# Exploring a minibinder for PTS sugar transporter subunit IIA

The target was PTS sugar transporter subunit IIA from Myxococcota.

Target sequence: MRLPDILSVSRTLIATPAGGRLDKRAVLRRLAELLTQELPMDAKHLAALLEDRERLQSTGIGDGVAIPHTSAEEATQQTAALLLCPQGVPFDAIDGAPVFIVFGVVGPRRSTKEHLKTLARVSRLLRSPETRRALLELKTPEEVFAFVEEQDRALG

Starting binder sequence: MSEEERRRRERRELVKKMREEFTEEEFVELVAYGDDPEVLRAKRELQEKLRRGEEVTREDLRKFFKIVIKAAEKQ

A model of the two together, with the target as the first chain:
Amino acid sequence: MRLPDILSVSRTLIATPAGGRLDKRAVLRRLAELLTQELPMDAKHLAALLEDRERLQSTGIGDGVAIPHTSAEEATQQTAALLLCPQGVPFDAIDGAPVFIVFGVVGPRRSTKEHLKTLARVSRLLRSPETRRALLELKTPEEVFAFVEEQDRALG
Amino acid sequence: MSEEERRRRERRELVKKMREEFTEEEFVELVAYGDDPEVLRAKRELQEKLRRGEEVTREDLRKFFKIVIKAAEKQ
Repeated sequence: MRLPDILSVSRTLIATPAGGRLDKRAVLRRLAELLTQELPMDAKHLAALLEDRERLQSTGIGDGVAIPHTSAEEATQQTAALLLCPQGVPFDAIDGAPVFIVFGVVGPRRSTKEHLKTLARVSRLLRSPETRRALLELKTPEEVFAFVEEQDRALG
Repeated sequence: MSEEERRRRERRELVKKMREEFTEEEFVELVAYGDDPEVLRAKRELQEKLRRGEEVTREDLRKFFKIVIKAAEKQ
């Protein structure tokens, strides 16, 4: 599985600074809206599933990255969304730092092994500070998606 | 020290020890099973150890990882 296979330009968003910073709950709701563009489920329902998972332990893995994730009966394949928040979001990340890159994944129930492989690949893609910095300087969802394609190919 | 500051310090210390012990893939696996009841209980026990001022050892982390692997095998 390659990350571009489960992501799309339409599920990629760069949050603008207008109106102030998003909080964690708003981020999860925005991710749910992106993810449900192509899922037969209500965005409010998926937001609740993401919030339930997040309540157990934050998916902010440090270094400005979060990987919100859940499973849903309505998902027949993994679907991802990428939300960039250049002004930072308080996310209760495990290192205490704000989050700037939010890569959300929803997948089928009982596919935990494949789900884990996806999350690990996201973490590897975003491990490099240079990759994270370059990503956050991009201006359009099209540029972001193309950059993810390039970086994912480099992972092998 | 406030309770909020103490919790942040505890989280940073646990994360530091986890990143020293585990590869990136192992680290993400530990986060991904946050909703498994056995994994959640084991994670809480590690956090309580830190709260009591006790050292979280390499053996504690490896035992925790075995619980995570068992949770992954249930799929």

Every structure and binding outcome described here was predicted by computation, and none was measured.

## 1. D35E

The first candidate lengthened the binder's D35, a loop residue resting against target R53 and L56. Predicted affinity was essentially unchanged, so the starting design remained the template for further substitutions. E35 touched the same pair, although binder K43 lost its hydrogen bond to target Q57. A longer acidic side chain apparently offered nothing extra.

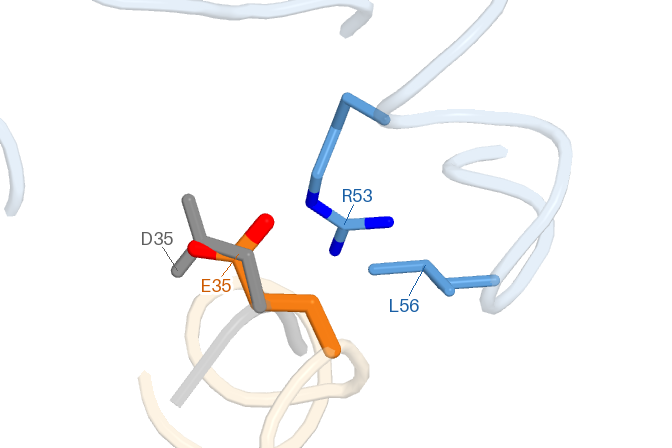
D35E beside target R53 and L56, with the old side chain in gray, the new one in orange and target residues in blue. Each close-up shows one of several predicted models, with close polar atoms joined by dashes; the description keeps to bonds found in a majority of the models.

## 2. V28Y

V28, in the binder's second helix, sat against target L119 and A120. With tyrosine there, the candidate was predicted to bind more weakly and was dropped. It could not be placed reliably on the target. A plausible explanation is that this hydrophobic patch had room for a compact valine but not for a large ring.

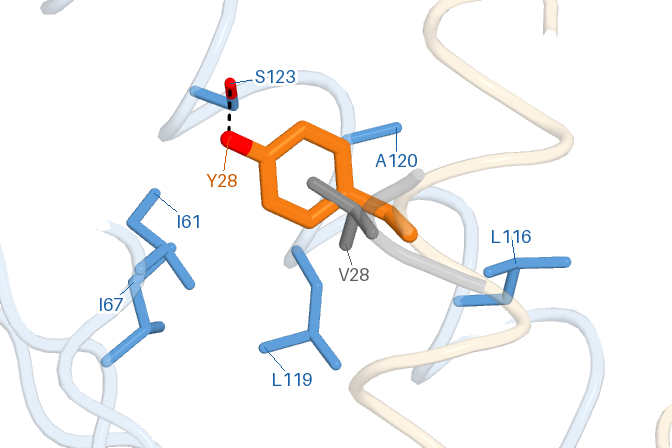
V28Y among target I61, I67, L116, L119, A120 and S123.

## 3. R19M and D35E

Binder R19, in the first helix, hydrogen-bonded to the backbone of target I61 and lay near the like-charged target R127. Its substitution was paired with D35E, beside target R53 and L56. The calculation disfavored the combination and gave no trustworthy binding arrangement. Since D35E alone had been neutral, R19M was the likelier cause. Losing the hydrogen bond may have outweighed any relief from charge repulsion.

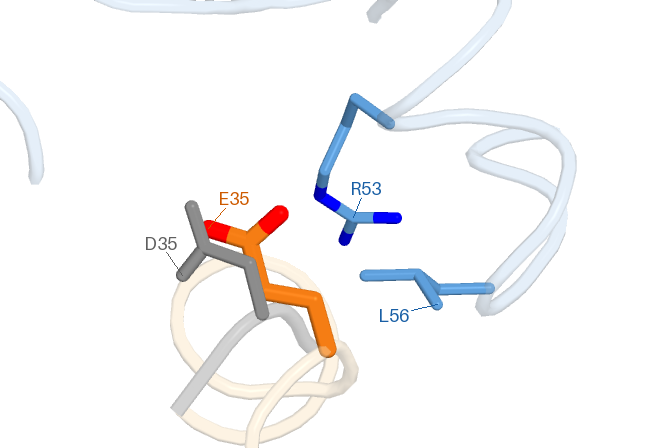
The D35E substitution of this pair, with target R53 and L56.

## 4. V15I

In the binder's first helix, V15 leaned on target I94. Isoleucine ranked about the same and was not kept. It reached target D95 as well as I94, while a salt bridge between binder E25 and target R124 disappeared. Either branched hydrophobic residue seemed adequate for this target loop.

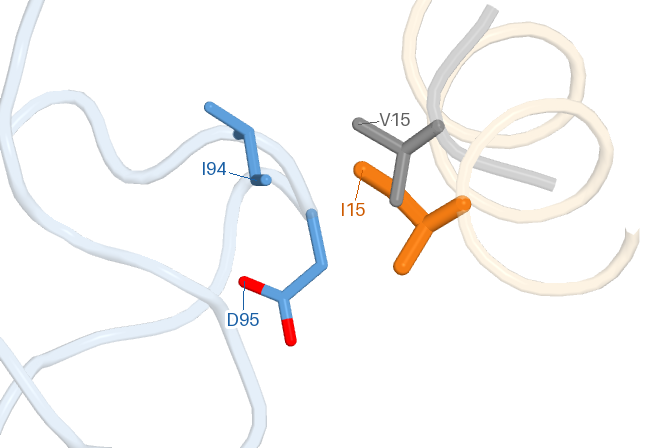
V15I next to target I94 and D95.

## 5. F27S

This candidate put serine in place of F27, a second-helix residue that contacted target I94. Predicted affinity was lower, and the modelled complex was too uncertain to interpret. Trading a large ring for a small polar group probably removed packing that supported the interface, the binder's own fold, or both.

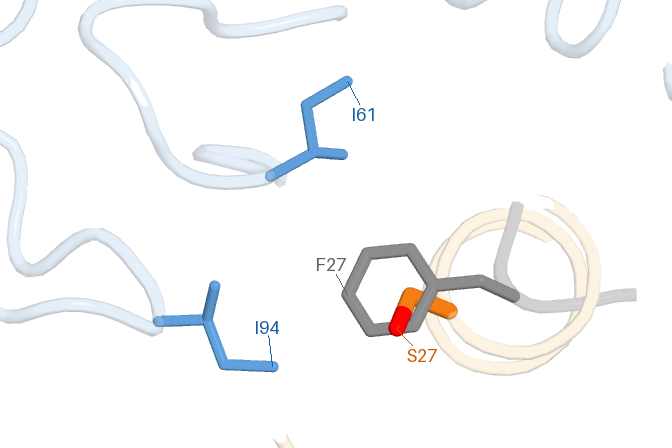
F27S with target I61 and I94.

## 6. R12W

Binder R12 lay along target D95 from the first helix. Tryptophan made no appreciable difference to the ranking, and arginine stayed. W12 also lay against D95, suggesting that this contact did not depend on a positive charge.

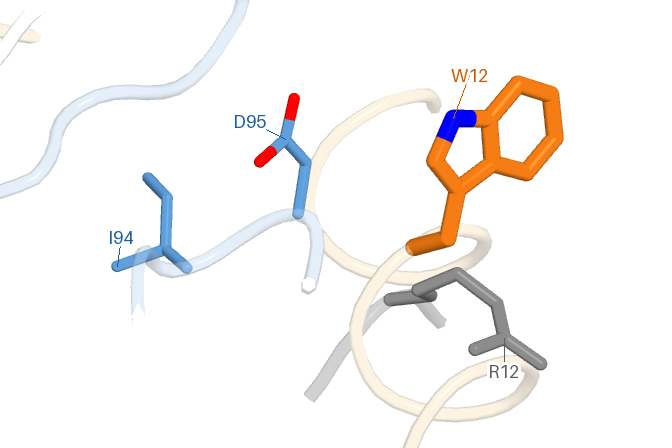
R12W near target I94 and D95.

## 7. D35Y

The binder's loop aspartate, next to target R53 and L56, was now changed to tyrosine. This candidate was predicted to bind far more tightly and became the template. Y35 had the same two neighbors, while binder Y33 eased away from target T112 and binder K43 lost its hydrogen bond to target Q57.

Those contacts alone did not explain the gain. An aromatic ring can probably cover leucine and the long stem of arginine much better than either acidic residue could.

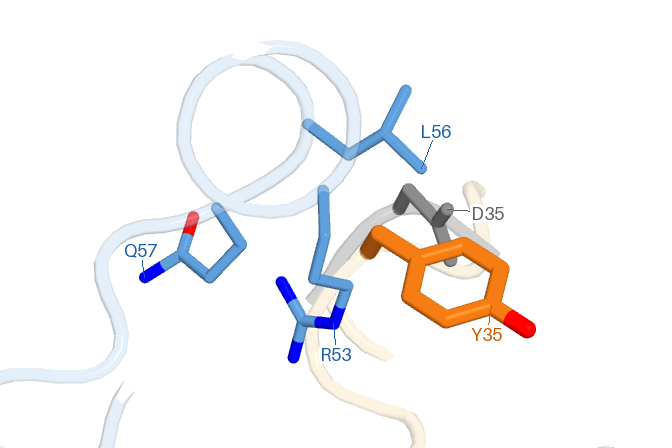
D35Y with target R53, L56 and Q57, the old binder superimposed on the new pose.

## 8. A32V

A32, in the binder's second helix, only grazed target R53, H69 and L116. With valine, predicted affinity was higher, and A32V joined D35Y in the template. V32 settled against L116 and its backbone hydrogen-bonded to R53, although binder E25 lost its salt bridge to target R124. The added bulk likely filled hydrophobic space that alanine had left open.

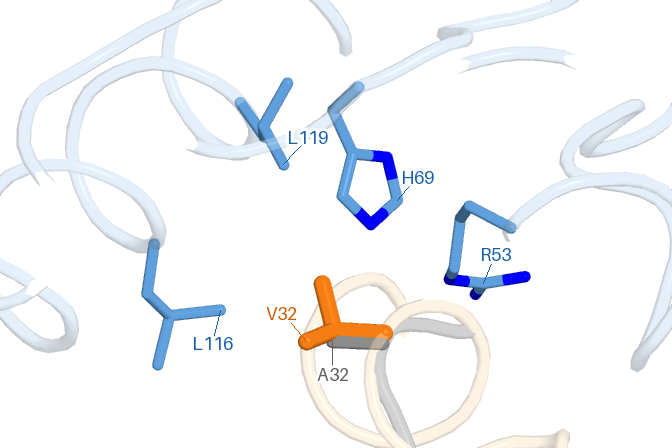
A32V among target R53, H69, L116 and L119.

## 9. Y33F and Y35R

Two binder tyrosines changed together: Y33, in the second helix and just within reach of target T112, and Y35, which in this template rested on target L56. The candidate ranked worse, and both tyrosines stayed. F33 made fuller contact with T112, while R35 touched L56 and brought its positive charge up against target R53. Repulsion and the loss of the ring at position 35 were plausible causes, but neither substitution was tested alone.

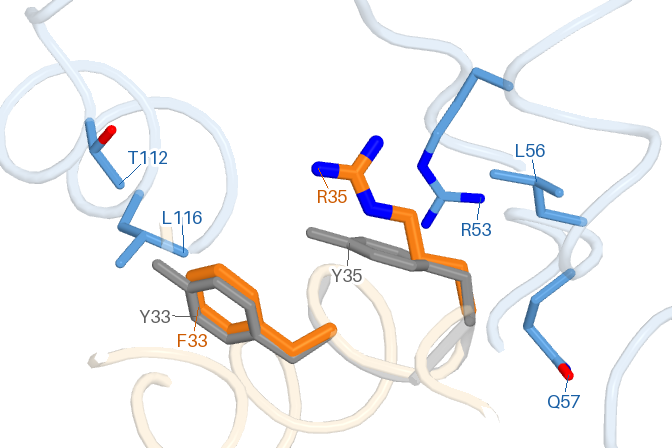
Y35R and Y33F with target R53, L56, Q57, T112 and L116.

## 10. K16R

K16, in the binder's first helix, had no consistent partner on the target. Arginine left predicted affinity about where it was and was not adopted. It found no steady partner either, so the swap presumably just preserved a charge that played little part in the interface.

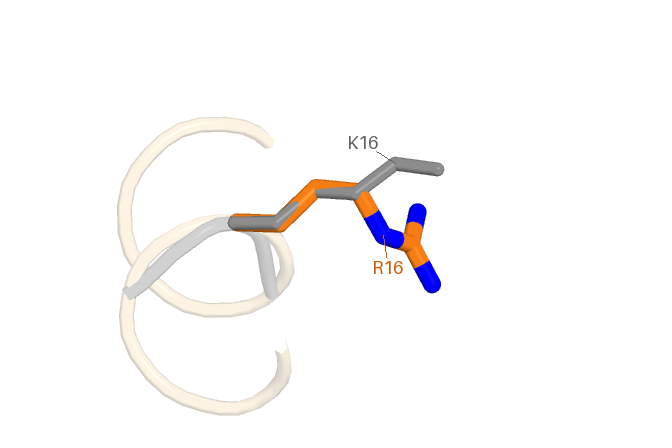
K16R, with no target residue close enough to be drawn.

## 11. F27Y and L40K

Binder F27 contacted target I94, while L40, in the binder's third helix, only brushed target Q57. With both substituted, the candidate was expected to be a stronger binder and became the template. Y27 lay against target I61 and hydrogen-bonded to its backbone. K40 ran alongside Q57 and hydrogen-bonded to the backbone of target L56.

Each substitution supplied a polar tip that could reach the target's main chain, which may explain the gain. Because they arrived together, their contributions could not be separated.

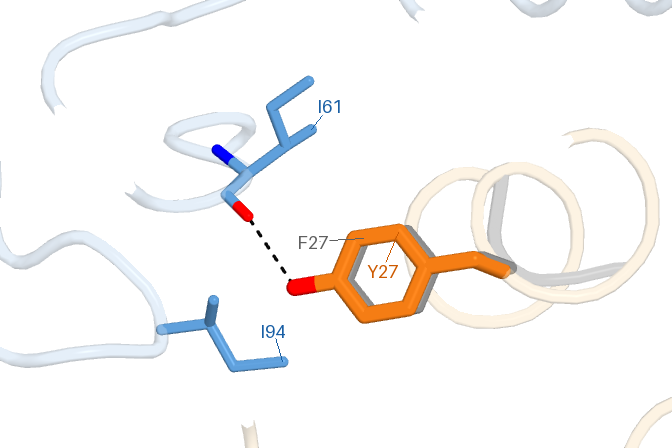
The F27Y substitution of this pair, with target I61 and I94.

## 12. K43R

In this template, third-helix residue K43 made only glancing contact with target Q57 and I94. The calculation had no clear preference for arginine, so lysine remained. R43 did form a hydrogen bond to Q57, but such a bond may gain little when it replaces bonds to water.

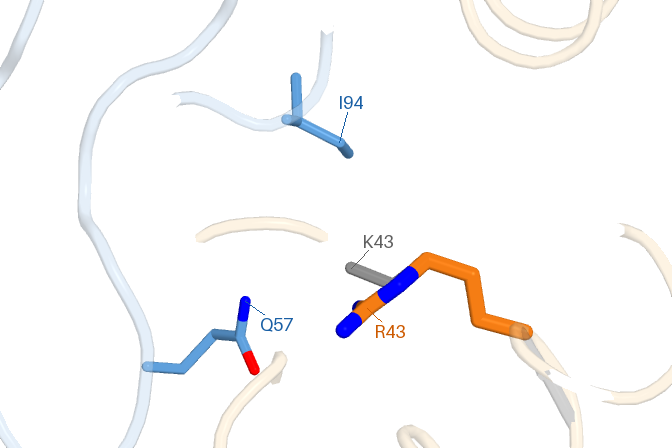
K43R beside target Q57 and I94.

## 13. R52K

Farther along the binder's third helix, R52 made no lasting contact with the target. The lysine candidate ranked level with the template and was set aside. K52 was equally uninvolved, which probably explained the lack of effect.

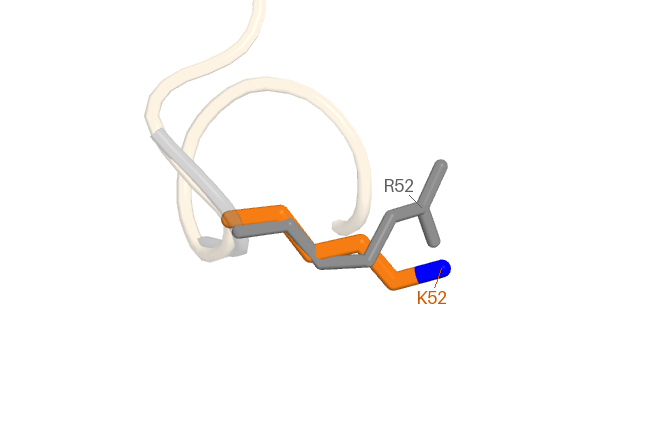
R52K, with no target residue near enough to show.

## 14. K16R

K16R was tried again, now on the template carrying Y27 and K40, where binder K16 still lacked a regular target contact. Predicted affinity hardly moved, and the template was retained. R16 again engaged nothing consistently, suggesting that the intervening substitutions had given this position no new role.

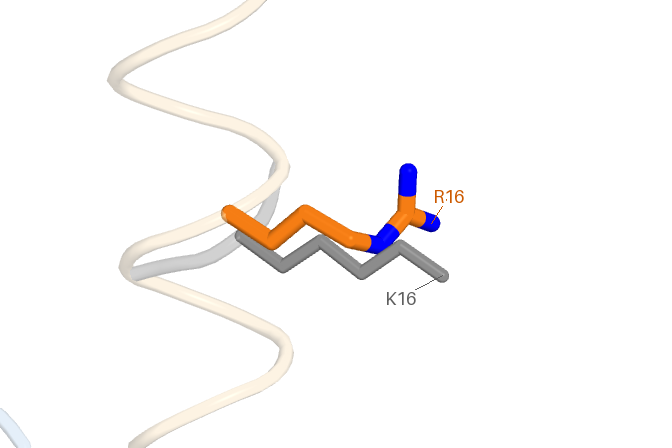
K16R on the later template, with no target residue within drawing range.

## 15. M18L

Binder M18, in the first helix, sat at the fringe of target I94. The leucine version was predicted to bind about as tightly and was not carried forward. L18 also only skimmed I94, so neither hydrophobic side chain appeared to contribute much there.

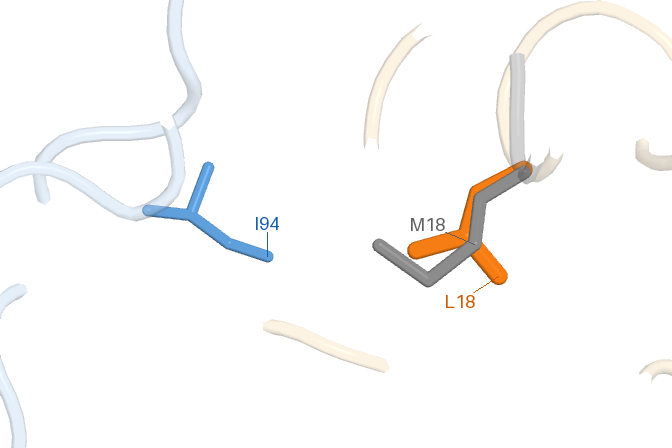
M18L near target I94.

## 16. Y35F

This substitution removed the hydroxyl from binder Y35, which rested on target L56. The ranking was much the same, and tyrosine stayed. F35 kept the contact with L56, supporting the idea that the ring, rather than its hydroxyl, accounted for the large predicted gain from D35Y.

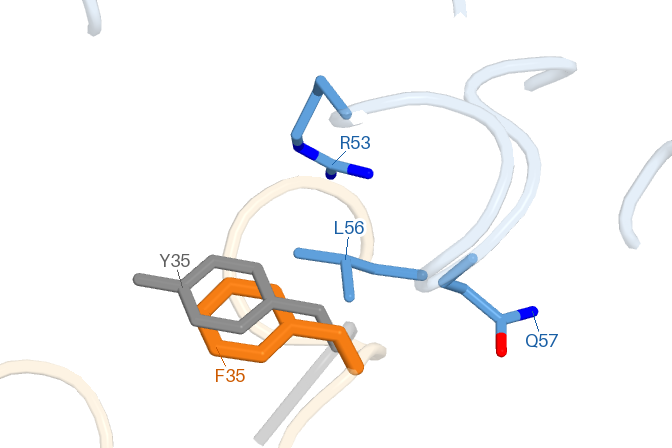
Y35F with target R53, L56 and Q57.

## 17. V32M

Binder V32 touched target L116 and made a backbone hydrogen bond to target R53. Methionine gave similar predicted affinity, leaving the template unchanged. M32 kept both interactions and reached target L119. Binder V28 also gained contact with L116, and binder Y35 with R53. The extra packing may have been offset by the cost of holding a flexible side chain still.

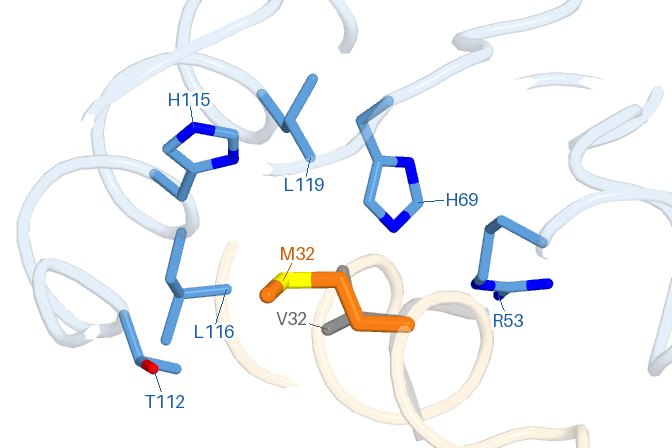
V32M among target R53, H69, T112, H115, L116 and L119.

## The final design and what the target wants

The best design was candidate 11, carrying F27Y, A32V, D35Y and L40K. It ranked far better than the starting binder, and its interface was predicted with confidence.

Final binder sequence: MSEEERRRRERRELVKKMREEFTEEEYVELVVYGYDPEVKRAKRELQEKLRRGEEVTREDLRKFFKIVIKAAEKQ

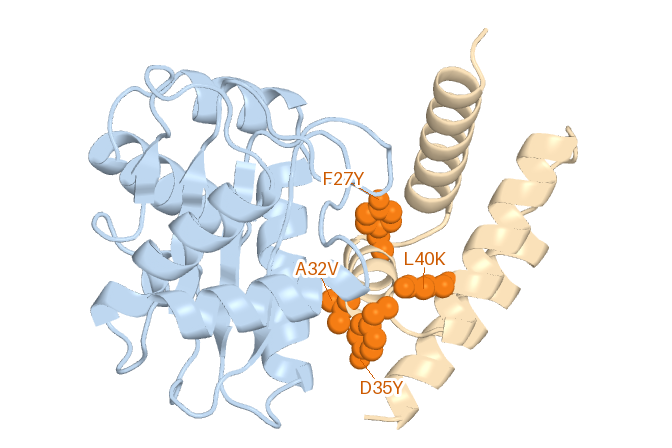
The whole final complex, with the target in pale blue, the binder in pale orange and side chains that differ from the start as orange spheres.

The predictions favored, above all, an aromatic ring at binder position 35 against target L56, with tyrosine and phenylalanine serving about equally. Facing target L116, L119 and A120, they favored hydrophobic residues of suitable size: valine over tyrosine at position 28, and valine or methionine over alanine at 32. Valine or isoleucine suited position 15, against target I94.

They also favored a design with side chains able to hydrogen-bond to the target's backbone: binder R19 and Y27 at target I61, and binder K40 at target L56, though Y27 and K40 were only tested together. In the final model, binder R11, R19 and E24 formed salt bridges with target D92, D63 and R127, respectively. Binder V31 sat against target T59 and I61 and, like V32, made a backbone hydrogen bond to target R53. Positions 11, 24 and 31 were never varied, so their importance was inferred from structure alone.

The calculations argued against a bulky ring at binder position 28 and a small polar residue at 27. Less directly, they argued against giving up the arginine at 19 or placing a positive charge at 35 beside target R53. Conservative swaps at 16, 18, 43 and 52 brought no predicted benefit, even when one added a hydrogen bond.